Mutations in a minibinder against riboflavin synthase

The target is bacterial riboflavin synthase: MFTGIIETIGTVRSLKRREEGILLSLEAPTIAGGLSLGESVSVNGACLTVVEATSGQLFSVEAVTETLERTTLASLKVGDRMNLERSLRVGDKLSGHLVLGHVDGTGEVTAIRESGLGKIVTVRVPEELTGYVAFKGSIAVDGVSLTVSGLSRSDVEISIIPHTLKSTIIGSYSVGTKVNIEIDIIARYLESLLVKHEETQDGASRRGLTLDFLKEKW

The starting binder is a 68-residue miniprotein: RKEEIKELAKEIHKLLKKLLKSIEKRFGKVKISDLSYYFANGLLTDEEKKIYVEIVELIAELIKLKQQ

The predicted pose of the binder on its target:
């Protein structure tokens, strides 16, 4: 698991395509020396496993075909920059929200406007994910934990503070940029309860804690 | 398999009640959909953060079981 607080931006140094995925080598001297084989790293929000950590400046991860199909990783080129976060360790402080590193789909930047020293970025999320996005809710964009500041159908507005623009690849976004989206796992759980409630046929039991739960008396 | 999912849902519900009861002492009524907001903005105590993390871990396990 991750926090969505980016530790560093890495650079793609090599990319080898294989029948079953890609082998990706990233330059990230601030974290590479501390990585172990088999450890998980968030790469633009995709949880990938370290398979080489040889130099203290470079490490390699593998992305399988399913991951490539679900993420922006299929479009990577040498020289591309990536948001990087190591997996949570015992004793780590918890900031942001909890991010699994399981990308739910890709979105697109549809607008960027200035807002003081920061920016407001609009991301169009896939239609099937819109039910999981809420005003003031959490969302992960390229592995960055963000708060929704505006919402209209599939268009999600996010107010980006200057620190986030400087410390993540968000500062380099343009209209048309494709991004990885992970919805908040709490939102997914609530949707699961709504579907489960709708499928229940036992009329006597339906009004119990589940109905009060869904009606927000909780 | 079905029994496992049911037991996870019971534990998640128990922890949610515990967490919401604790938060409501300080903030009044709180929606479950706002929990990630409270966590992200440093509004949870250390004890409440531990409960929140456990809830998220159990939900992740529940979703994994449902996908099998």
């Amino acid at each position: 698991m991750f926090t969505g607080i980016i530790e560093t931006i890495g650079t793609v140094r090599s990319l080898k395509r294989r029948e079953e995925g890609i082998l990706l080598s990233l330059e990230a001297p601030t974290i590479a020396g501390g990585l172990s084989l088999g450890e998980s790293v968030s790469v633009n929000g995709a949880c990938l496993t370290v398979v080489e950590a040889t130099s203290g400046q470079l490490f390699s991860v593998e992305a399988v075909t399913e991951t490539l199909e679900r993420t922006t990783l299929a479009s990577l080129k040498v020289g591309d920059r990536m948001n990087l976060e190591r997996s949570l360790r015992v004793g780590d402080k918890l900031s942001g929200h909890l991010v699994l590193g399981h990308v739910d789909g890709t979105g697109e930047v549809t607008a960027i406007r200035e807002s003081g020293l920061g920016k407001i970025v609009t991301v169009r999320v896939p239609e099937e994910l819109t039910g999981y996005v809420a005003f003031k809710g959490s969302i992960a964009v390229d592995g960055v934990s963000l708060t929704v500041s505006g919402l209209s159908r599939s268009d999600v507005e996010i107010s980006i503070i200057p620190h986030t623009l400087k410390s993540t690849i968000i500062g380099s976004y343009s209209v048309g940029t494709k991004v990885n989206i992970e919805i908040d796992i709490i939102a997914r759980y609530l949707e699961s309860l709504l579907v489960k409630h709708e499928e229940t046929q036992d009329g006597a039991s339906r009004r119990g804690l589940t109905l009060d739960f869904l009606k927000e008396k909780w | 398999r079905k029994e496992e999912i049911k037991e996870l849902a019971k534990e998640i519900h128990k922890l949610l009640k515990k967490l919401l009861k604790s938060i409501e002492k300080r903030f009044g009524k709180v929606k479950i959909s706002d929990l990630s907001y409270y966590f992200a903005n440093g509004l949870l105590t250390d004890e409440e953060k531990k409960i929140y993390v456990e809830i998220v871990e159990l939900i992740a396990e529940l979703i994994k079981l449902k996908q099998q």

Every structure and outcome here is a computed prediction, not a measurement.

1. K29L replaces a loop lysine in the starting binder, the first template, whose position on the target is too uncertain to assign contacts. The prediction for this candidate is essentially no change in affinity. Leu29 rests against target Thr210 without evident benefit, and the template stands.

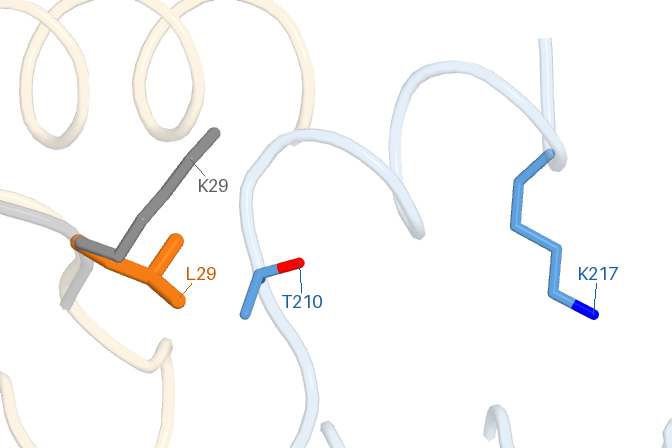
K29L with target Thr210 and Lys217; in the close-ups, the old side chain is gray, the new one orange and target residues blue. Throughout, dashed lines are the polar contacts of just the one model drawn; the text counts only contacts that most of the models share.

2. A9R lengthens an alanine in helix 1, again with no reliable prior contacts. Put simply, the binder is predicted to stick more tightly, and A9R enters the template. Arg9 lies near the like-charged target Lys196, which does not explain the gain.

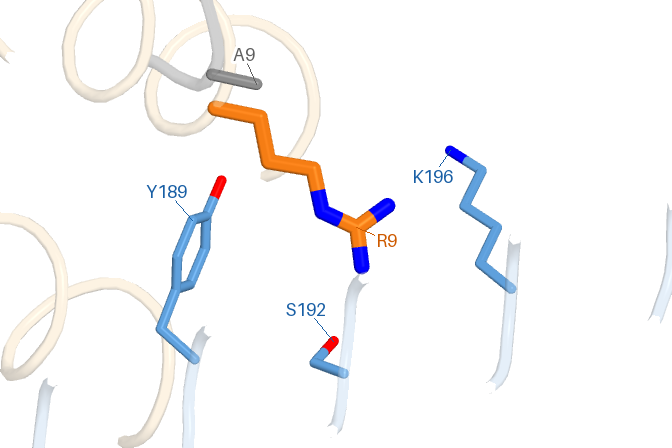
A9R with target Tyr189, Ser192 and Lys196.

3. D46E extends a helix 3 aspartate that has no lasting contact with the target. Predicted affinity is maintained. Glu46 is equally uninvolved and carries the same charge, so there is little for the target to distinguish. The mutation is not kept.

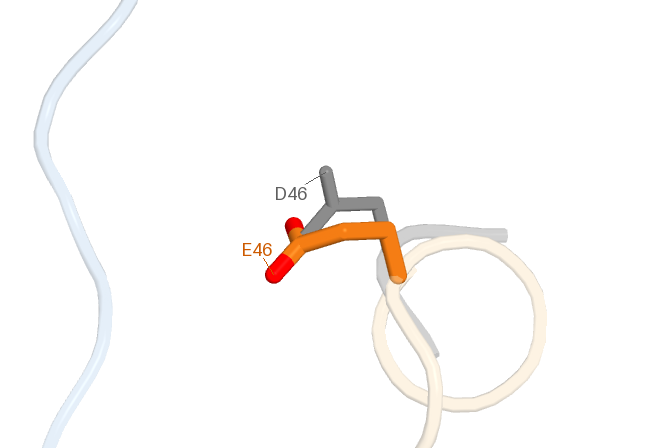
D46E, with no target residue near enough to draw.

4. S33T adds a methyl group to a helix 2 serine that grazes target Leu190. In modelled binding, this is neither a gain nor a loss, and Ser33 stays. Thr33 only brushes target Ala134, Gly137 and Leu190. Binder Ile32, Leu35 and Tyr37 gain packing while Lys17 loses a hydrogen bond, changes that may offset one another.

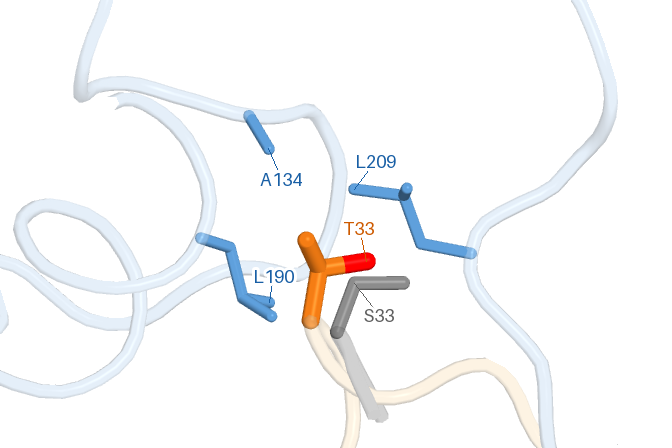
S33T with target Ala134, Leu190 and Leu209.

5. K10R+S33T changes a helix 1 lysine with no stable target contact, together with the serine beside target Leu190. The pair appears to have no real effect on predicted binding and is set aside. Arg10 finds no partner. Thr33 settles against Leu190 and binder Ala40 gains a backbone hydrogen bond to target Gly96, but His13 loses target Leu214.

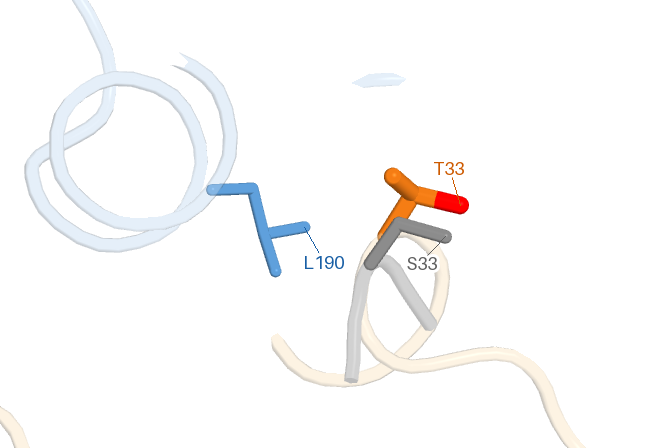
S33T with target Leu190.

6. H13N replaces a helix 1 histidine that hydrogen-bonds to target Tyr189 and packs against Tyr189, Leu214 and Trp218. The prediction is a gain in affinity, and this candidate becomes the template. Asn13 gives up Leu214 but keeps the hydrogen bond and both aromatic contacts. Binder Arg9 and Leu16 now reach Tyr189, and Arg9 also meets Trp218, suggesting that a smaller polar residue lets the helix seat better.

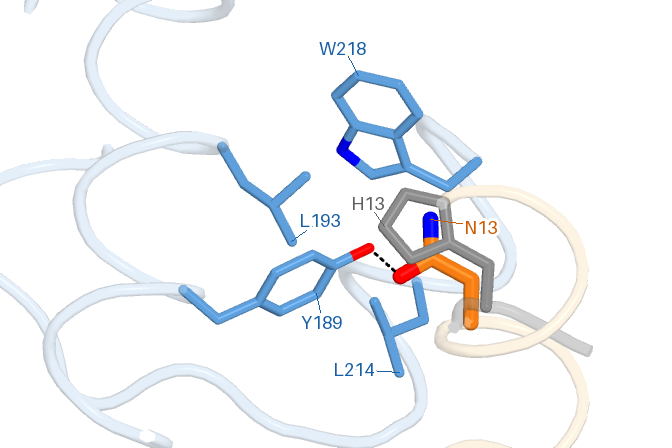
H13N with target Tyr189, Leu193, Leu214 and Trp218.

7. L16F+K29I alters a helix 1 leucine lying against target Tyr189 and Leu214, and the loop lysine, which now forms a salt bridge with target Asp212. This binder is expected to hold less tightly and is dropped. Phe16 adds target Ile186, but Ile29 trades the salt bridge for contact with Thr210, and binder Arg9 and Asn13 lose their packing on Tyr189. Crowding by the ring, the missing charge or both could be responsible.

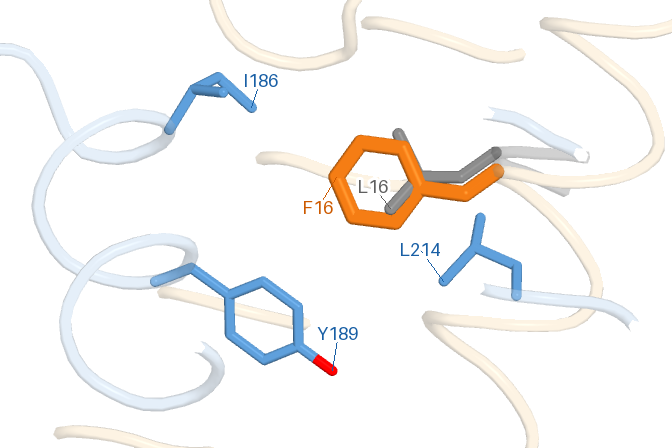
L16F with target Ile186, Tyr189 and Leu214.

8. N13M replaces the asparagine that hydrogen-bonds to target Tyr189 and touches Trp218. Predicted affinity worsens, so Asn13 remains. Met13 lies against target Leu193, Leu214 and Trp218 but loses Tyr189, and the neighboring Arg9 loses both aromatic partners. Histidine and asparagine each supply a hydrogen bond here, and hydrophobic contact apparently cannot replace it.

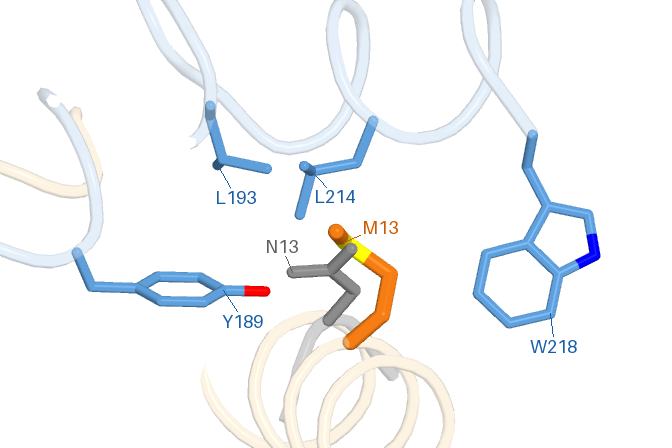
N13M with target Tyr189, Leu193, Leu214 and Trp218.

9. D34E lengthens a helix 2 aspartate that has no persistent target partner. In computed binding, it is an improvement over the template and is carried forward. Glu34 just reaches target Lys136. The longer acid may bring opposite charges closer, although so faint a contact makes this explanation tentative.

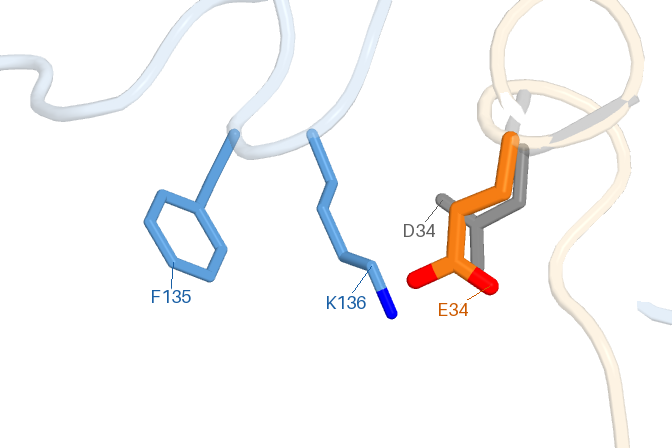
D34E with target Phe135 and Lys136.

10. R26K+I63E changes a helix 1 arginine with no regular target contact and a helix 3 isoleucine that touches target Ile185. The pair is predicted to improve binding, and both mutations join the template. Lys26 remains unengaged, while Glu63 lies against target Arg188. An acid suits that basic neighbor, but no salt bridge is evident and neither mutation is tested alone.

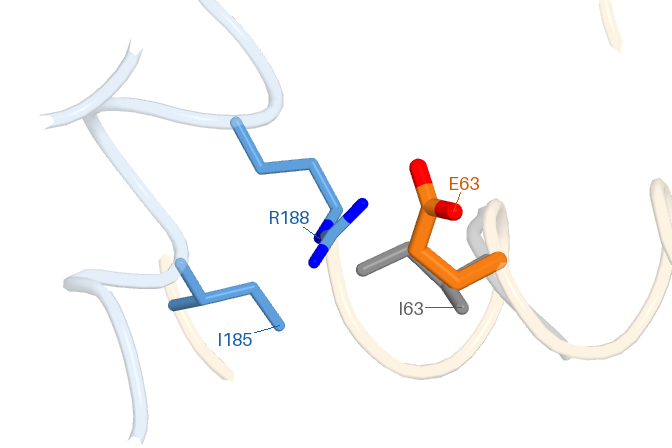
I63E with target Ile185 and Arg188.

11. L20S puts a small polar residue in place of a helix 1 leucine that contacts target Leu211. The model gives a loss in affinity, and Leu20 is retained. Ser20 still touches Leu211 but offers less nonpolar surface. Although binder Ile55 gains target Ile186, Arg9 loses Tyr189 and Leu193, and Lys17 loses Leu214, suggesting that the leucine helps hold the whole helix in place.

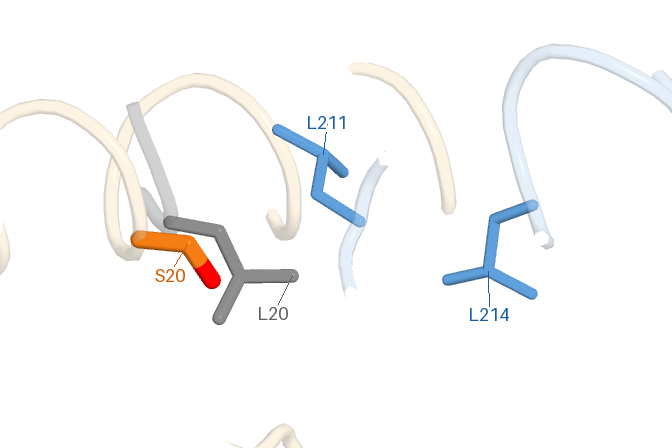
L20S with target Leu211 and Leu214.

12. S33T returns on the present template, where Ser33 hydrogen-bonds to the backbone of target Arg207. The binder is predicted to stick much as before, and the serine stays. Thr33 exchanges that bond for packing against target Ala134, while binder Lys31 loses target Gly208. Either small hydroxyl side chain seems acceptable here.

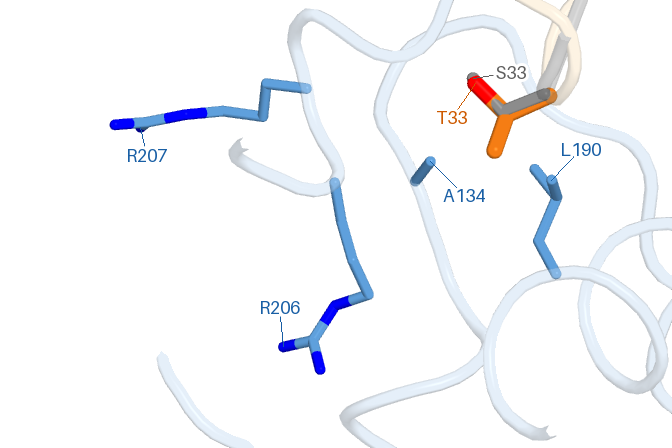
S33T with target Ala134, Leu190, Arg206 and Arg207.

13. K2R+A60Q changes a helix 1 lysine without steady target contacts and a helix 3 alanine that meets target Leu100. Computed affinity holds about level, leaving the template unchanged. Arg2 engages nothing and Gln60 keeps Leu100, while binder Glu63 loses its contact with target Arg188.

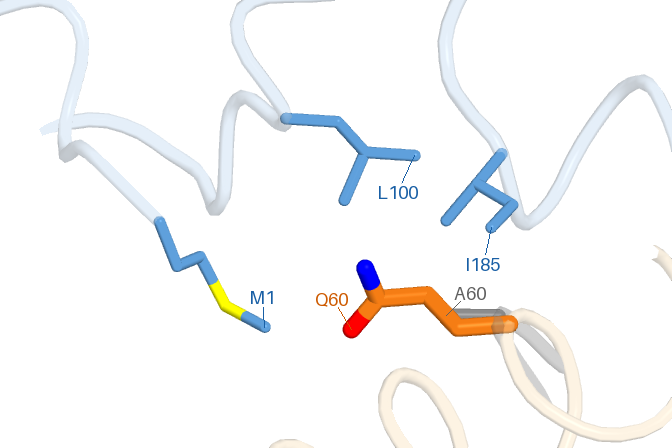
A60Q with target Met1, Leu100 and Ile185.

14. A60Q alone isolates the mutation of the alanine beside target Leu100. Modelled binding moves neither forward nor backward, and Ala60 is kept. Gln60 again touches Leu100, and Glu63 again parts from Arg188. The site evidently has room for a longer residue, and close packing between Glu63 and Arg188 seems dispensable.

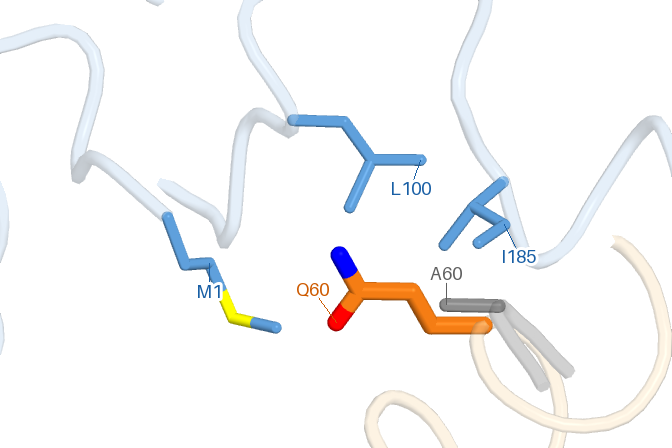
A60Q on its own, with target Met1, Leu100 and Ile185.

15. Y52W enlarges a helix 3 tyrosine that rests against target Leu98 and Ile186. It is predicted to impair binding severely and is discarded. Trp52 retains only Ile186. Binder Ile32 gains that residue too, but Val56 loses it along with target Met1, and Ser36 loses target His97. The larger ring system probably disturbs the fit of helices 2 and 3 together.

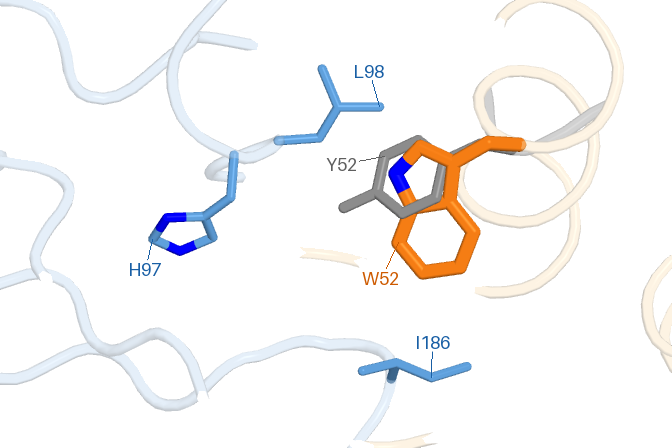
Y52W with target His97, Leu98 and Ile186.

16. L20V+V56I shortens the leucine on target Leu211 and enlarges a helix 3 valine set among target Met1, Leu98, Ile185 and Ile186. The prediction is a loss in affinity, so neither is adopted. Val20 shifts to target Phe213 and Lys217, Ile56 loses Met1, and binder Arg9 loses its packing on Tyr189, Leu193 and Trp218. The resemblance to L20S points toward position 20, but Ile56 may share the responsibility.

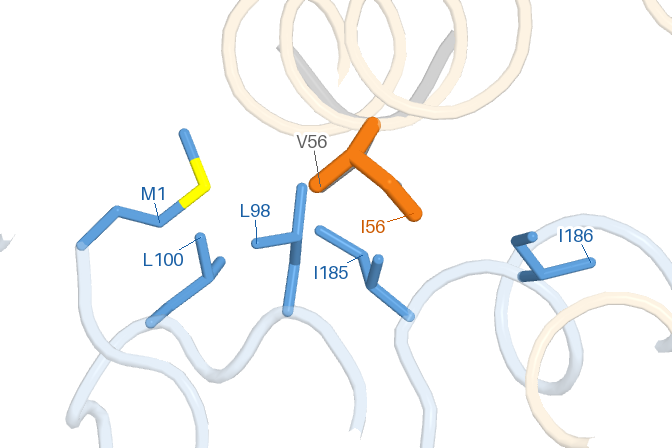
V56I with target Met1, Leu98, Leu100, Ile185 and Ile186.

17. V30Q+A40V changes a loop valine that skims target Leu209, Thr210 and Leu211, and a helix 2 alanine that sits against target Gly96 with a backbone hydrogen bond. This binder is expected to hold far less tightly, and the template stands. Gln30 no longer reaches Leu211. Val40 adds target His97 but loses the hydrogen bond, and Arg9 sheds the same packing as in the previous candidate. A branched residue may keep the two backbones apart, though the polar Gln30 could also contribute.

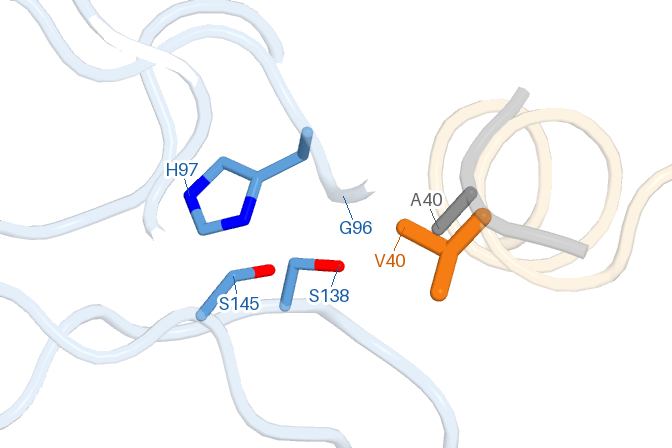
A40V with target Gly96, His97, Ser138 and Ser145.

The best design is candidate 10, carrying A9R+H13N+R26K+D34E+I63E. It has a confidently modelled interface and is predicted to bind far better than the starting binder.

Its sequence is: RKEEIKELRKEINKLLKKLLKSIEKKFGKVKISELSYYFANGLLTDEEKKIYVEIVELIAELEKLKQQ

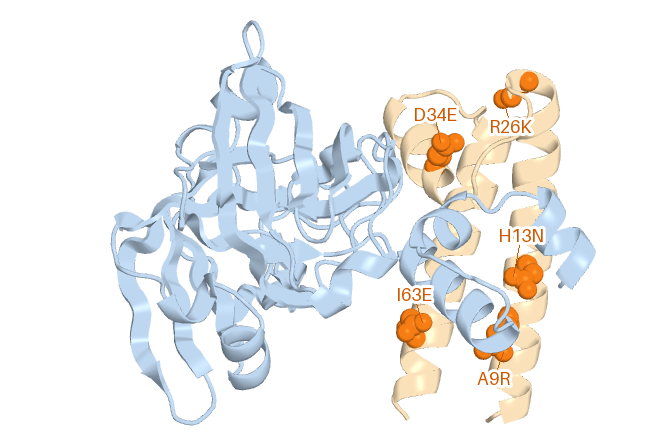
The final complex, with the target pale blue, the binder pale orange and side chains that differ from the start as orange spheres.

The predictions favor a binder that surrounds target Tyr189, using a long arginine at position 9, a small hydrogen-bonding residue at 13 and aliphatic side chains at 12, 16, 59 and 62. Arg9 loses packing on that ring in most of the candidates predicted to weaken. Binder Leu20 covers target Leu211, and Ile32 fits among Leu190, Leu209, Thr210 and Leu214. The best model also places binder Phe39 and a small Ala40 against the target loop around Gly96, and Tyr52 and Val56 against Leu98 and Ile186.

Among charged residues, the favored design has glutamates at 34 and 63, near target Lys136 and Arg188, and a lysine at 29 opposite Asp212, although only Glu34 shows a predicted benefit in isolation. Positions 2, 10, 33, 46 and 60 tolerate the substitutions tried. The predictions argue against methionine at 13, serine at 20 and especially tryptophan at 52. Added bulk at 16, 40 or 56 also calls for caution, though each is tested only alongside another mutation.